# Designing a minibinder for an HTH cro/C1-type domain

A histidine stands out at this site, in a loop beside a tyrosine and close to a helical patch of threonine, valine and alanine. The target is an HTH cro/C1-type domain-containing protein, possibly just one domain of it, and the binder is a helical minibinder of 92 residues. Nothing here is measured: structures and effects on binding are all computed.

Target sequence: MAVKNKIKELRVQHEITQIQMAKDLQVTRQTIVAIENNHYNPSLELALKIAHYFNLKMEDIFTLE

Starting binder: SRGENRVRQAIFALLLELDQRADRLKQAGLDDPDLRSVQDELDRLFPEFFAIDDRIPPDGKEAAFEAAFQRNRALFQRIRERLRRLEERAAQ

In silico complex, binder last:
């Protein structure tokens, strides 16, 4: 069972670059790359910030598979 | 063990920590060859570990991450030591 996310799809749909999203969330670009490609699970705090960033609920972005 | 992604998660957490520390020094305006070297080294390490995650099947993945970490152990240690020294210099 692993956490998956839709962050890459959401970011592209909103026409936001990895660099801009990293700036907005105060992380590095490589952090966005790692998370959106499912290489790394964000902390709970960062996951909540991402949900707020897209104005979505956690379960709309992250799923357990 | 039930923590089969524990090694993988720990290695990415380390890479991202080192990347964040280097970026913070750069944003503070540090212009130092050791900082540029650290950033170049990290830029080479990320693709190596991403490639393992993308290419190795689940049942061999933890061992592949461990092997890649061991191949790069001295490099990780040097990056950590250089960042500590740069951070100490920036703080004086």
């Amino acid at each position: 069972m692993a956490v998956k996310n839709k962050i890459k799809e959401l970011r592209v749909q909103h026409e936001i670059t990895q660099i801009q999203m990293a700036k907005d969330l105060q992380v590095t670009r490589q952090t966005i790359v790692a998370i959106e490609n499912n290489h790394y699970n964000p902390s709970l705090e960062l996951a909540l910030k991402i949900a707020h960033y897209f104005n979505l609920k956690m379960e709309d972005i992250f799923t357990l598979e | 063990s039930r923590g089969e992604n524990r090694v993988r998660q720990a290695i990415f957490a380390l890479l991202l920590e080192l990347d964040q520390r280097a970026d913070r020094l750069k944003q503070a305006g540090l212009d130092d060859p050791d900082l540029r070297s650290v950033q170049d080294e990290l830029d080479r390490l990320f693709p190596e570990f991403f490639a393992i995650d993308d290419r190795i099947p689940p049942d061999g993945k933890e061992a592949a991450f461990e092997a890649a970490f061991q191949r790069n152990r001295a490099l990780f240690q040097r990056i950590r030591e250089r960042l500590r020294r740069l951070e100490e210099r920036a703080a004086q």

Binder helix 1 runs past target residues His39, Tyr40 and Thr28, while helix 2 meets target Gln30, Val33, Ala34 and His39. All substitutions are in the binder. Each design is compared with the template, the best design so far, and its substitutions are carried forward only if it becomes the new template.

## The periphery and the histidine loop

Design 1. What happens when Gly60 changes to Val? This loop glycine has no steady contact with the target.

Result: The substitution is expected to reduce affinity. Val60 also stays clear of the target, but Asp53 loses its hold on target His39, and Arg8 its hydrogen bond to that residue's backbone. Glycine may allow a loop shape that a branched side chain resists.

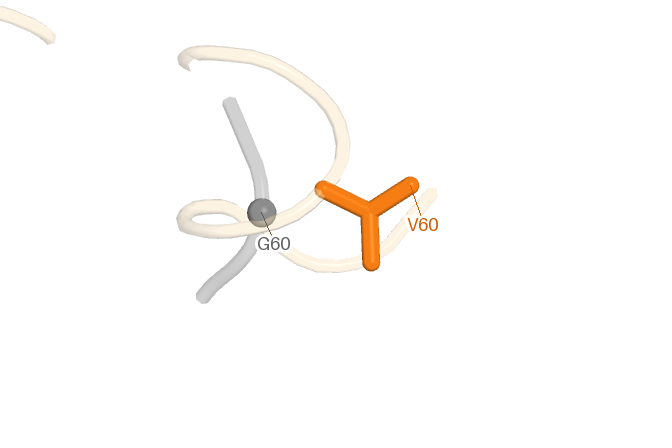
Gly60 to Val, with no target residue near enough to draw; close-ups show the old side chain in gray, the new in orange and target residues in blue. These views use one predicted model apiece and draw its polar contacts as dashes; only those that persist from model to model count as bonds in the text.

Design 2. How does the binder fare with Gln9 to His, Phe12 to Tyr and Phe46 to Val? Gln9 lies against target Tyr40 and hydrogen-bonds to the Asn41 backbone. Phe12 rests on target His39 and Tyr40, and Phe46 on target Gln30.

Result: The calculation strongly disfavors the combination. It finds no reliable placement for the binder, so contacts cannot explain the outcome or single out a substitution.

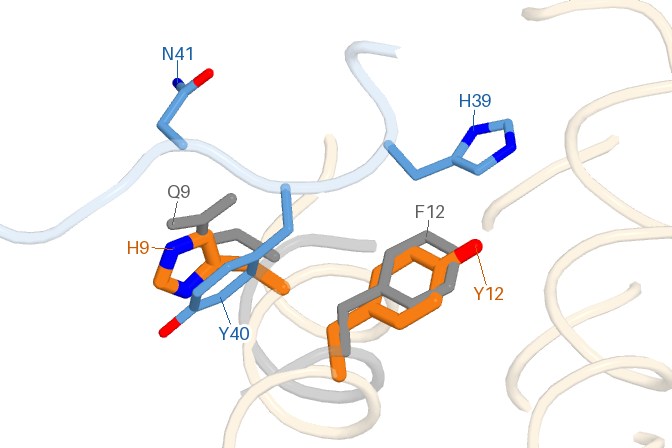
Phe12 to Tyr and Gln9 to His, with target His39, Tyr40 and Asn41.

Design 3. What does Arg8 to Phe do? This helix 1 arginine leans on target His39 and hydrogen-bonds to the backbone of Asn38 and His39.

Result: Affinity is expected to fall. Phe8 only grazes target His39, and Gln9 slips off target Tyr40. A phenyl ring cannot donate hydrogen bonds and apparently offers little in their place.

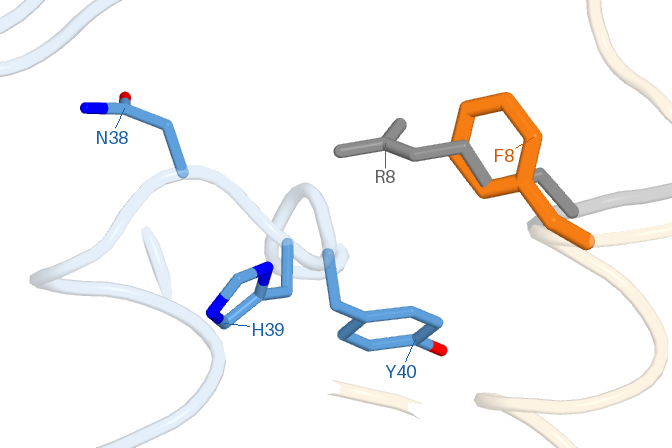
Arg8 to Phe, with target Asn38, His39 and Tyr40.

Design 4. What follows from Asp53 to Leu? From helix 2, the aspartate touches target His39 and hydrogen-bonds to it.

Result: A large reduction in affinity is expected. Leu53 keeps the contact without the hydrogen bond, and Phe50 loses target Ala34. A bulky, nonpolar side chain probably fits poorly beside the histidine.

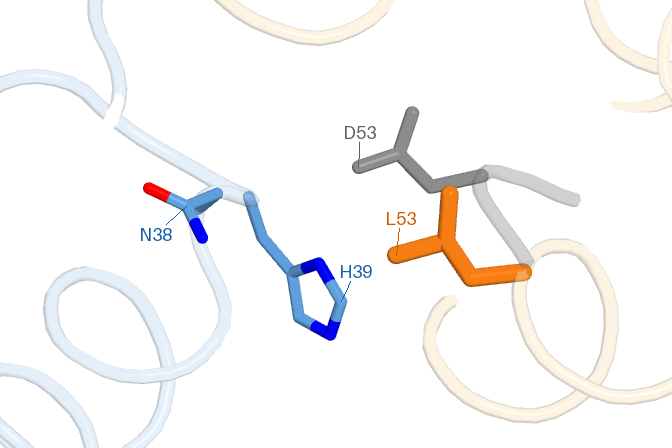
Asp53 to Leu, with target Asn38 and His39.

## The helical patch

Design 5. What is the effect of Leu16 to His, Phe46 to Trp and Phe50 to Met? Leu16, on helix 1, touches target Gln30, Thr31, Ala34 and Tyr40. On helix 2, Phe46 meets target Gln30, and Phe50 covers target Val33, Ala34 and His39.

Result: This design is disfavored by the calculation. His16 hydrogen-bonds to target Thr31 and touches Val27 and Tyr40, but not Gln30 or Ala34. Trp46 gains target Ala34 as Met50 loses it, and Gln20 reaches target Val27. Putting histidine on a partly nonpolar patch may be costly, though any of the substitutions could be responsible.

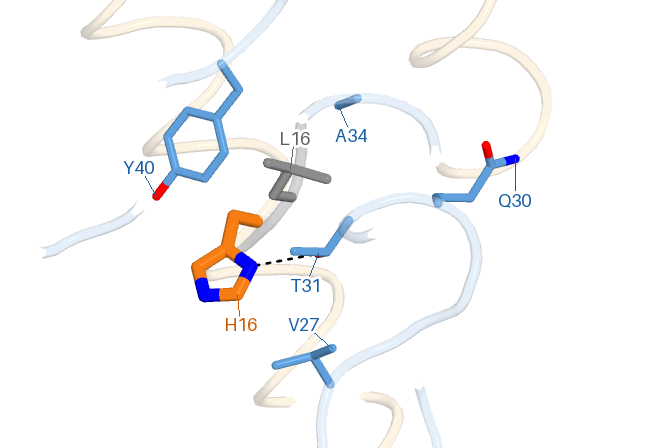
Leu16 to His, with target Val27, Gln30, Thr31, Ala34 and Tyr40.

Design 6. What about Leu16 to Ile, Gln70 to Glu and Gln77 to Glu? Leu16 spans target Gln30, Thr31, Ala34 and Tyr40, while the helix 3 glutamines have no lasting target contact.

Result: The set is expected to enhance affinity, and it becomes the template. Ile16 touches only target Thr31 and Tyr40, and neither glutamate reaches the target. The contacts do not explain the gain, which could come from isoleucine's shape, the added negative charge or both.

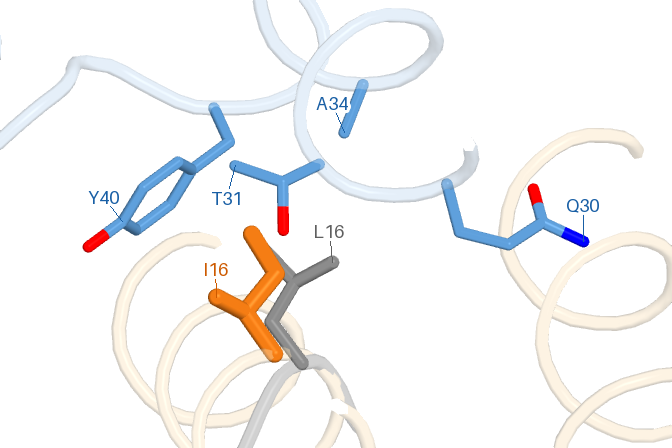
Leu16 to Ile, with target Gln30, Thr31, Ala34 and Tyr40.

Design 7. How do Gln9 to Asn, Ile11 to Val and Phe50 to Arg play out? Gln9 engages target Tyr40 and the Asn41 backbone, Ile11 makes no steady contact, and Phe50 lies over target Val33, Ala34 and His39.

Result: The calculation weighs heavily against them. Neither Asn9 nor Val11 holds the target, and Arg50 trades target Ala34 for a hydrogen bond to Gln30. Phe12 leaves target Tyr40, while Arg8 and Gln20 lose hydrogen bonds to the target backbone at His39 and Thr28, respectively. The shorter amide and the new charge are both plausible causes.

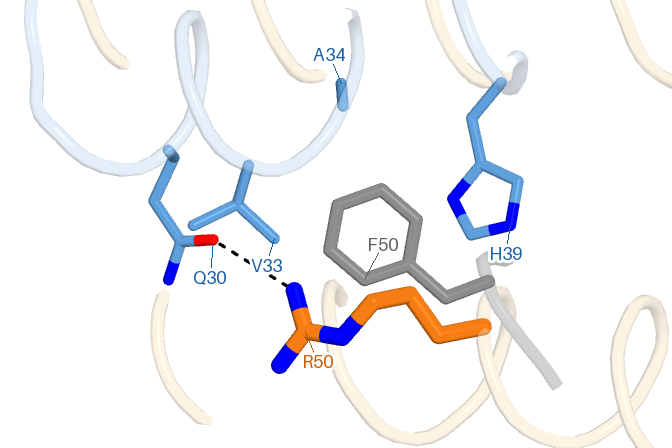
Phe50 to Arg, with target Gln30, Val33, Ala34 and His39.

## The start of helix 1 and the middle of the site

Design 8. Does Gly3 to Asp matter? This glycine, early in helix 1, just brushes target Met1.

Result: Predicted affinity is about the same. Asp3 makes no steady contact, as suits a peripheral position. Gln20 loses its hydrogen bond to the target Thr28 backbone without evident cost.

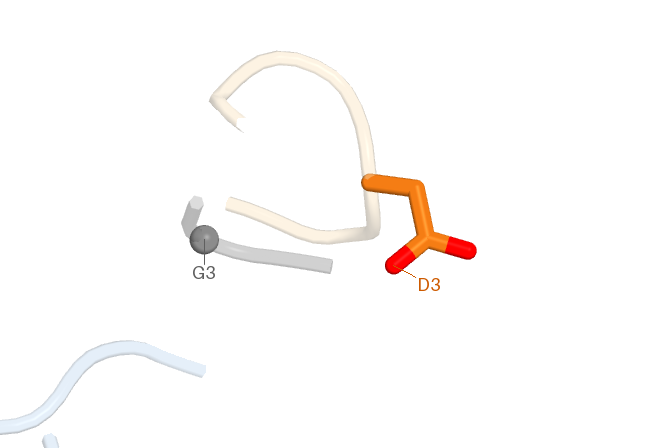
Gly3 to Asp, with the old binder laid onto the new pose and no target residue near enough to draw.

Design 9. What does Phe50 to Arg do alone? The ring sits against target Val33, Ala34 and His39.

Result: It is expected to reduce affinity sharply. Arg50 hydrogen-bonds to target Gln30 and keeps His39, but abandons Val33 and Ala34. Arg8, Phe12 and Gln20 suffer the same losses as in design 7, although Gln20 gains a hydrogen bond to target Thr31. New polar contacts apparently cannot replace a ring covering nonpolar surface.

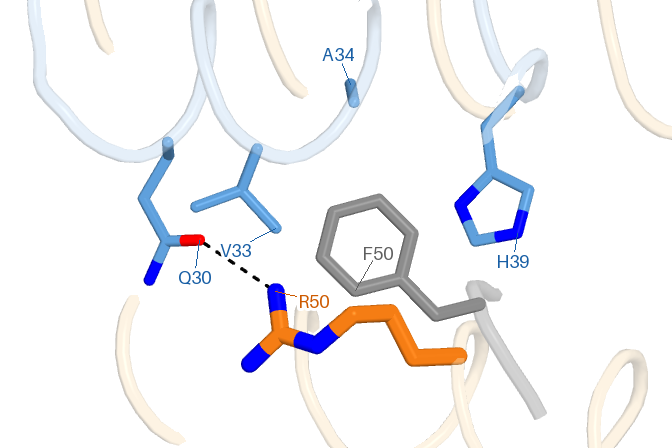
Phe50 to Arg, with target Gln30, Val33, Ala34 and His39.

Design 10. Where do Arg8 to Tyr, Ile16 to Val and Asp54 to Asn lead? Arg8 hydrogen-bonds to the target backbone at Asn38 and His39, Ile16 touches target Thr31 and Tyr40, and Asp54 skims target His39.

Result: Together they are strongly disfavored. Tyr8 touches target His39 without those hydrogen bonds, Val16 keeps isoleucine's partners, and Asn54 falls out of contact. Gln9 and Phe12 both leave target Tyr40, and Gln9 loses the Asn41 backbone. As in design 3, a ring at position 8 may unsettle helix 1, but its share is uncertain.

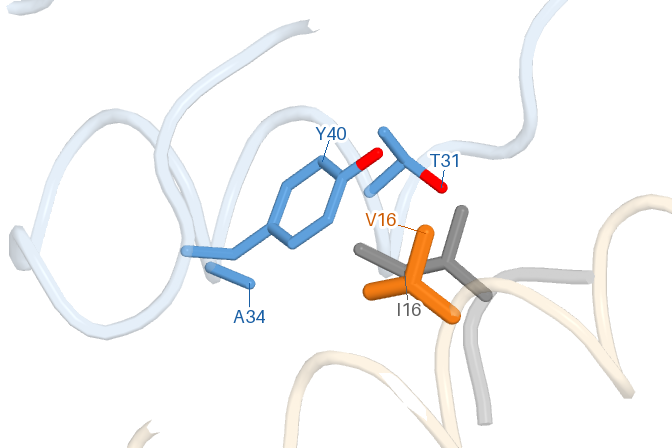
Ile16 to Val, with target Thr31, Ala34 and Tyr40.

Design 11. How is Gly3 to Glu received? The glycine makes only glancing contact with target Met1.

Result: The calculation has no clear preference. Glu3 is just as marginal against target Met1, suggesting again that this edge has room for an acidic side chain.

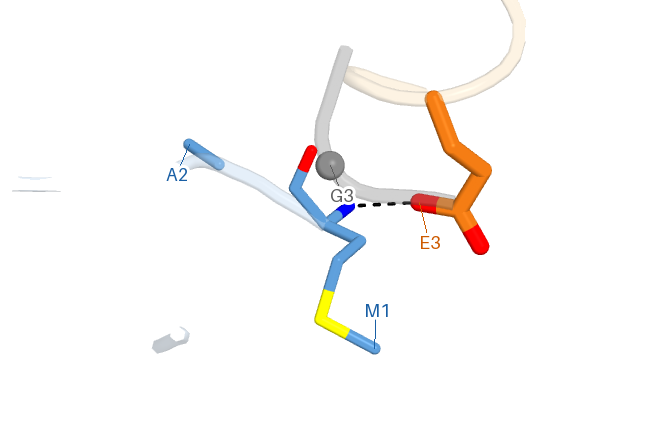
Gly3 to Glu, with target Met1 and Ala2.

Design 12. What comes of Ala13 to Ile, Ile16 to Thr and Asp54 to Asn? Ala13 and Ile16 both meet target Tyr40, Ile16 also meets Thr31, and Asp54 lightly touches target His39.

Result: The expectation is reduced affinity. All retain their partners, and Thr16 adds a hydrogen bond to target Tyr40, while Gln20 loses its bond to the target Thr28 backbone. Less nonpolar surface at position 16 or crowding at position 13 could be the reason.

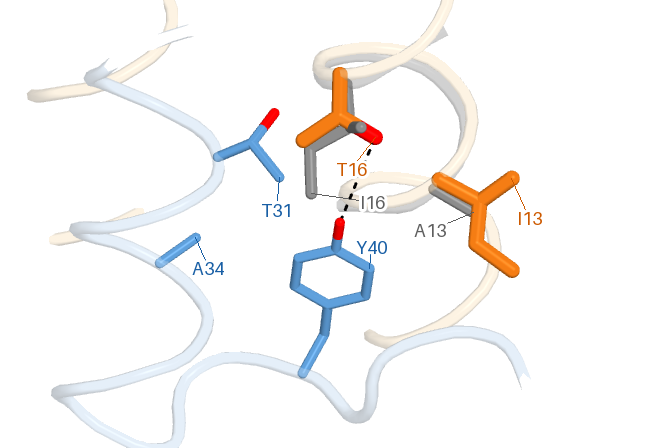
Ile16 to Thr and Ala13 to Ile, with target Thr31, Ala34 and Tyr40.

## The target loops and their surroundings

Design 13. What happens with Ala13 to Ile, Gln20 to Tyr and Asp53 to Tyr? Ala13 touches target Tyr40. Gln20 lies against target Val27 and hydrogen-bonds to the Thr28 backbone, and Asp53 hydrogen-bonds to target His39.

Result: Affinity is expected to drop steeply. Ile13 stays on target Tyr40, but Gln9 and Phe12 leave it. Tyr20 merely grazes target Gln26, Tyr53 touches target His39 without a hydrogen bond, and Arg8 shifts its bond from that histidine's backbone to its side chain. The combined bulk may push the helices out of place.

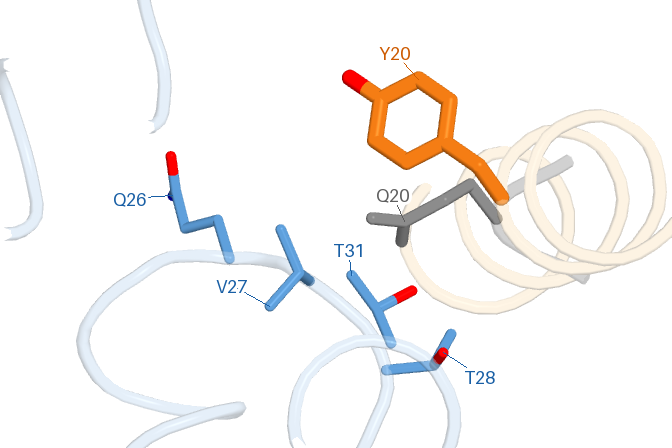
Gln20 to Tyr, with target Gln26, Val27, Thr28 and Thr31.

Design 14. What does Asp53 to Ser do? The aspartate rests against target His39 and hydrogen-bonds to it.

Result: The calculation favors this substitution, giving a new template. Ser53 preserves both interactions and Gln20 settles against target Thr28, although Arg8 loses the target Asn38 backbone. A small hydroxyl side chain may satisfy the histidine without the cost of partly burying a charge.

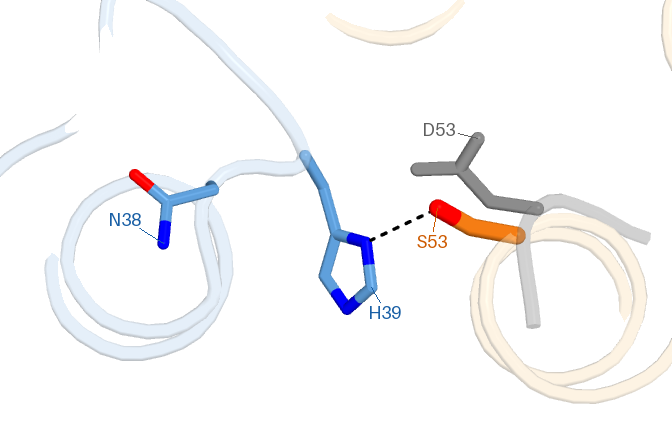
Asp53 to Ser, with target Asn38 and His39.

Design 15. Does Glu4 to Pro make a difference? This helix 1 glutamate has no steady target partner.

Result: Little change in affinity is expected. Pro4 also stays off the target, and proline is often tolerated in a helix's first turn.

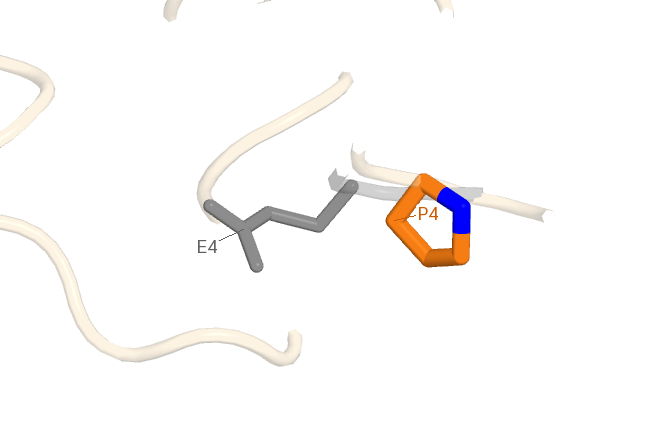
Glu4 to Pro, with no target residue near enough to draw.

Design 16. How do Asp19 to Asn, Gln20 to Ile and Phe50 to His fare? Asp19 hydrogen-bonds to target Thr28. Gln20 touches target Val27 and Thr28, hydrogen-bonding to the Thr28 backbone and Thr31. Phe50 covers target Val33, Ala34 and His39.

Result: The design is heavily disfavored. Asn19 keeps its bond and adds contact with target Gln30, but Ile20 only brushes the target threonines. His50 loses target Val33 and hydrogen-bonds to His39, while Ser53 stops doing so. Nonpolar chemistry at position 20 and polar chemistry at position 50 may both be mismatched.

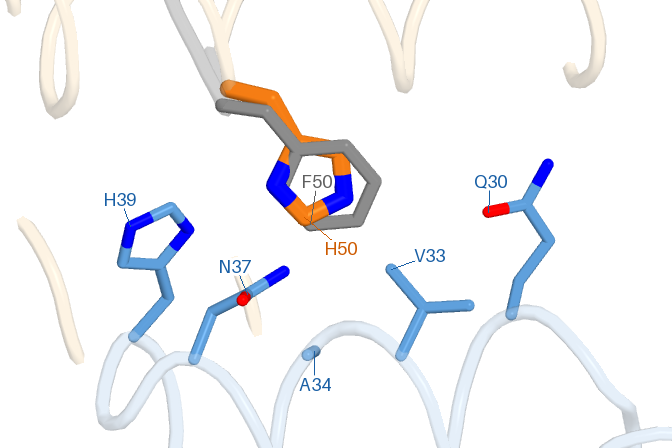
Phe50 to His, with target Gln30, Val33, Ala34, Asn37 and His39.

Design 17. What results from Arg8 to Glu, Phe12 to Trp and Ser53 to Ala? All three touch target His39, with Arg8 hydrogen-bonding to its backbone and Ser53 to its side chain. Phe12 also meets target Tyr40.

Result: Predicted affinity is essentially unchanged. Glu8 scarcely reaches target His39 and Ala53 touches it without a hydrogen bond, while Trp12 extends to target Ala34. Gln9 now hydrogen-bonds to the target His39 backbone and Asp54 to its side chain, so gains may be offsetting losses.

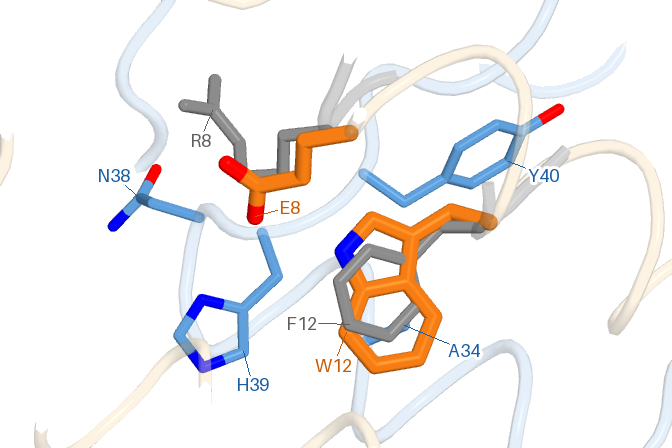
Phe12 to Trp and Arg8 to Glu, with target Ala34, Asn38, His39 and Tyr40.

Design 18. What does Phe50 to Arg do with Ser53 present? The ring still lies across target Val33, Ala34 and His39.

Result: It is expected to reduce affinity, though less severely than on the previous template. Arg50 hydrogen-bonds to target Gln30 and keeps Val33 and His39 but loses Ala34, while Ala13 gains target Tyr40. The nonpolar patch again seems to prefer phenylalanine.

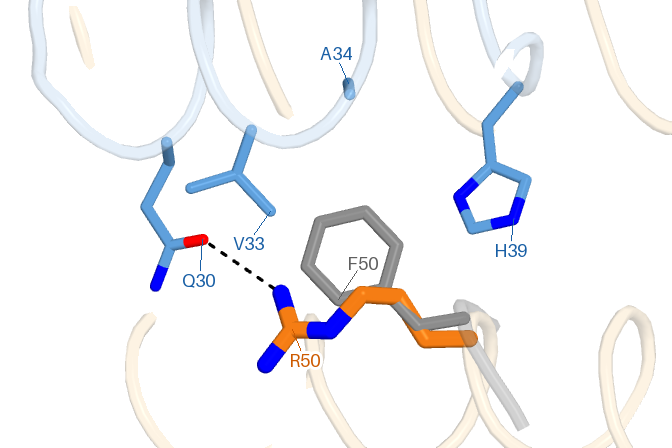
Phe50 to Arg, with target Gln30, Val33, Ala34 and His39.

## The whole interface

Design 14 is the best overall, carrying Leu16 to Ile, Asp53 to Ser, Gln70 to Glu and Gln77 to Glu. It is expected to enhance affinity over the start, and its interface is predicted with confidence.

Final binder: SRGENRVRQAIFALLIELDQRADRLKQAGLDDPDLRSVQDELDRLFPEFFAISDRIPPDGKEAAFEAAFERNRALFERIRERLRRLEERAAQ

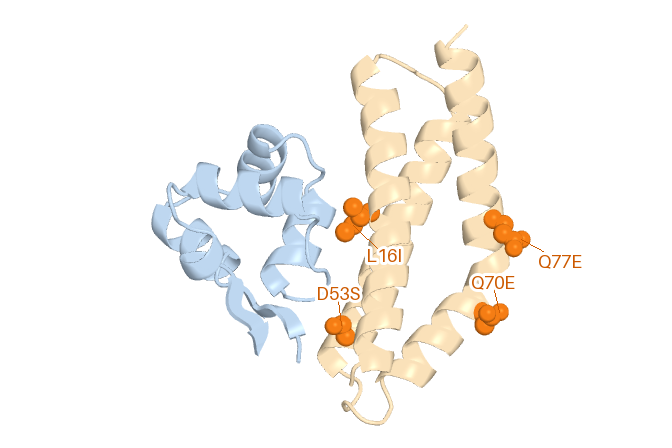
The final complex, with the target in pale blue, the binder in pale orange and side chains that differ from the start as orange spheres.

What does this target want? The predictions favor surrounding target His39 with an aromatic ring at binder position 12, phenylalanine at 50 and a small residue at 53, with serine the best tried. Phe50 also covers target Val33 and Ala34, and Phe46 meets target Gln30. Along helix 1, the favored design places nonpolar Ile16 against target Thr31 and Tyr40. Polar side chains flank it: Arg8 and Gln9 reach the target backbone at His39 and Asn41, while Asp19, Gln20 and Asp23 gather around target Thr28. Arg8 can be replaced in at least one combination, and positions 3 and 4 tolerate the changes tried.

The predictions argue against arginine at 50, bulk at 53, a ring at 8 and valine at 60. On evidence from combined substitutions only, they also discourage polar residues at 16 and replacing the glutamines at 9 and 20. Above all, they disfavor trading well-fitted nonpolar contact for an extra hydrogen bond.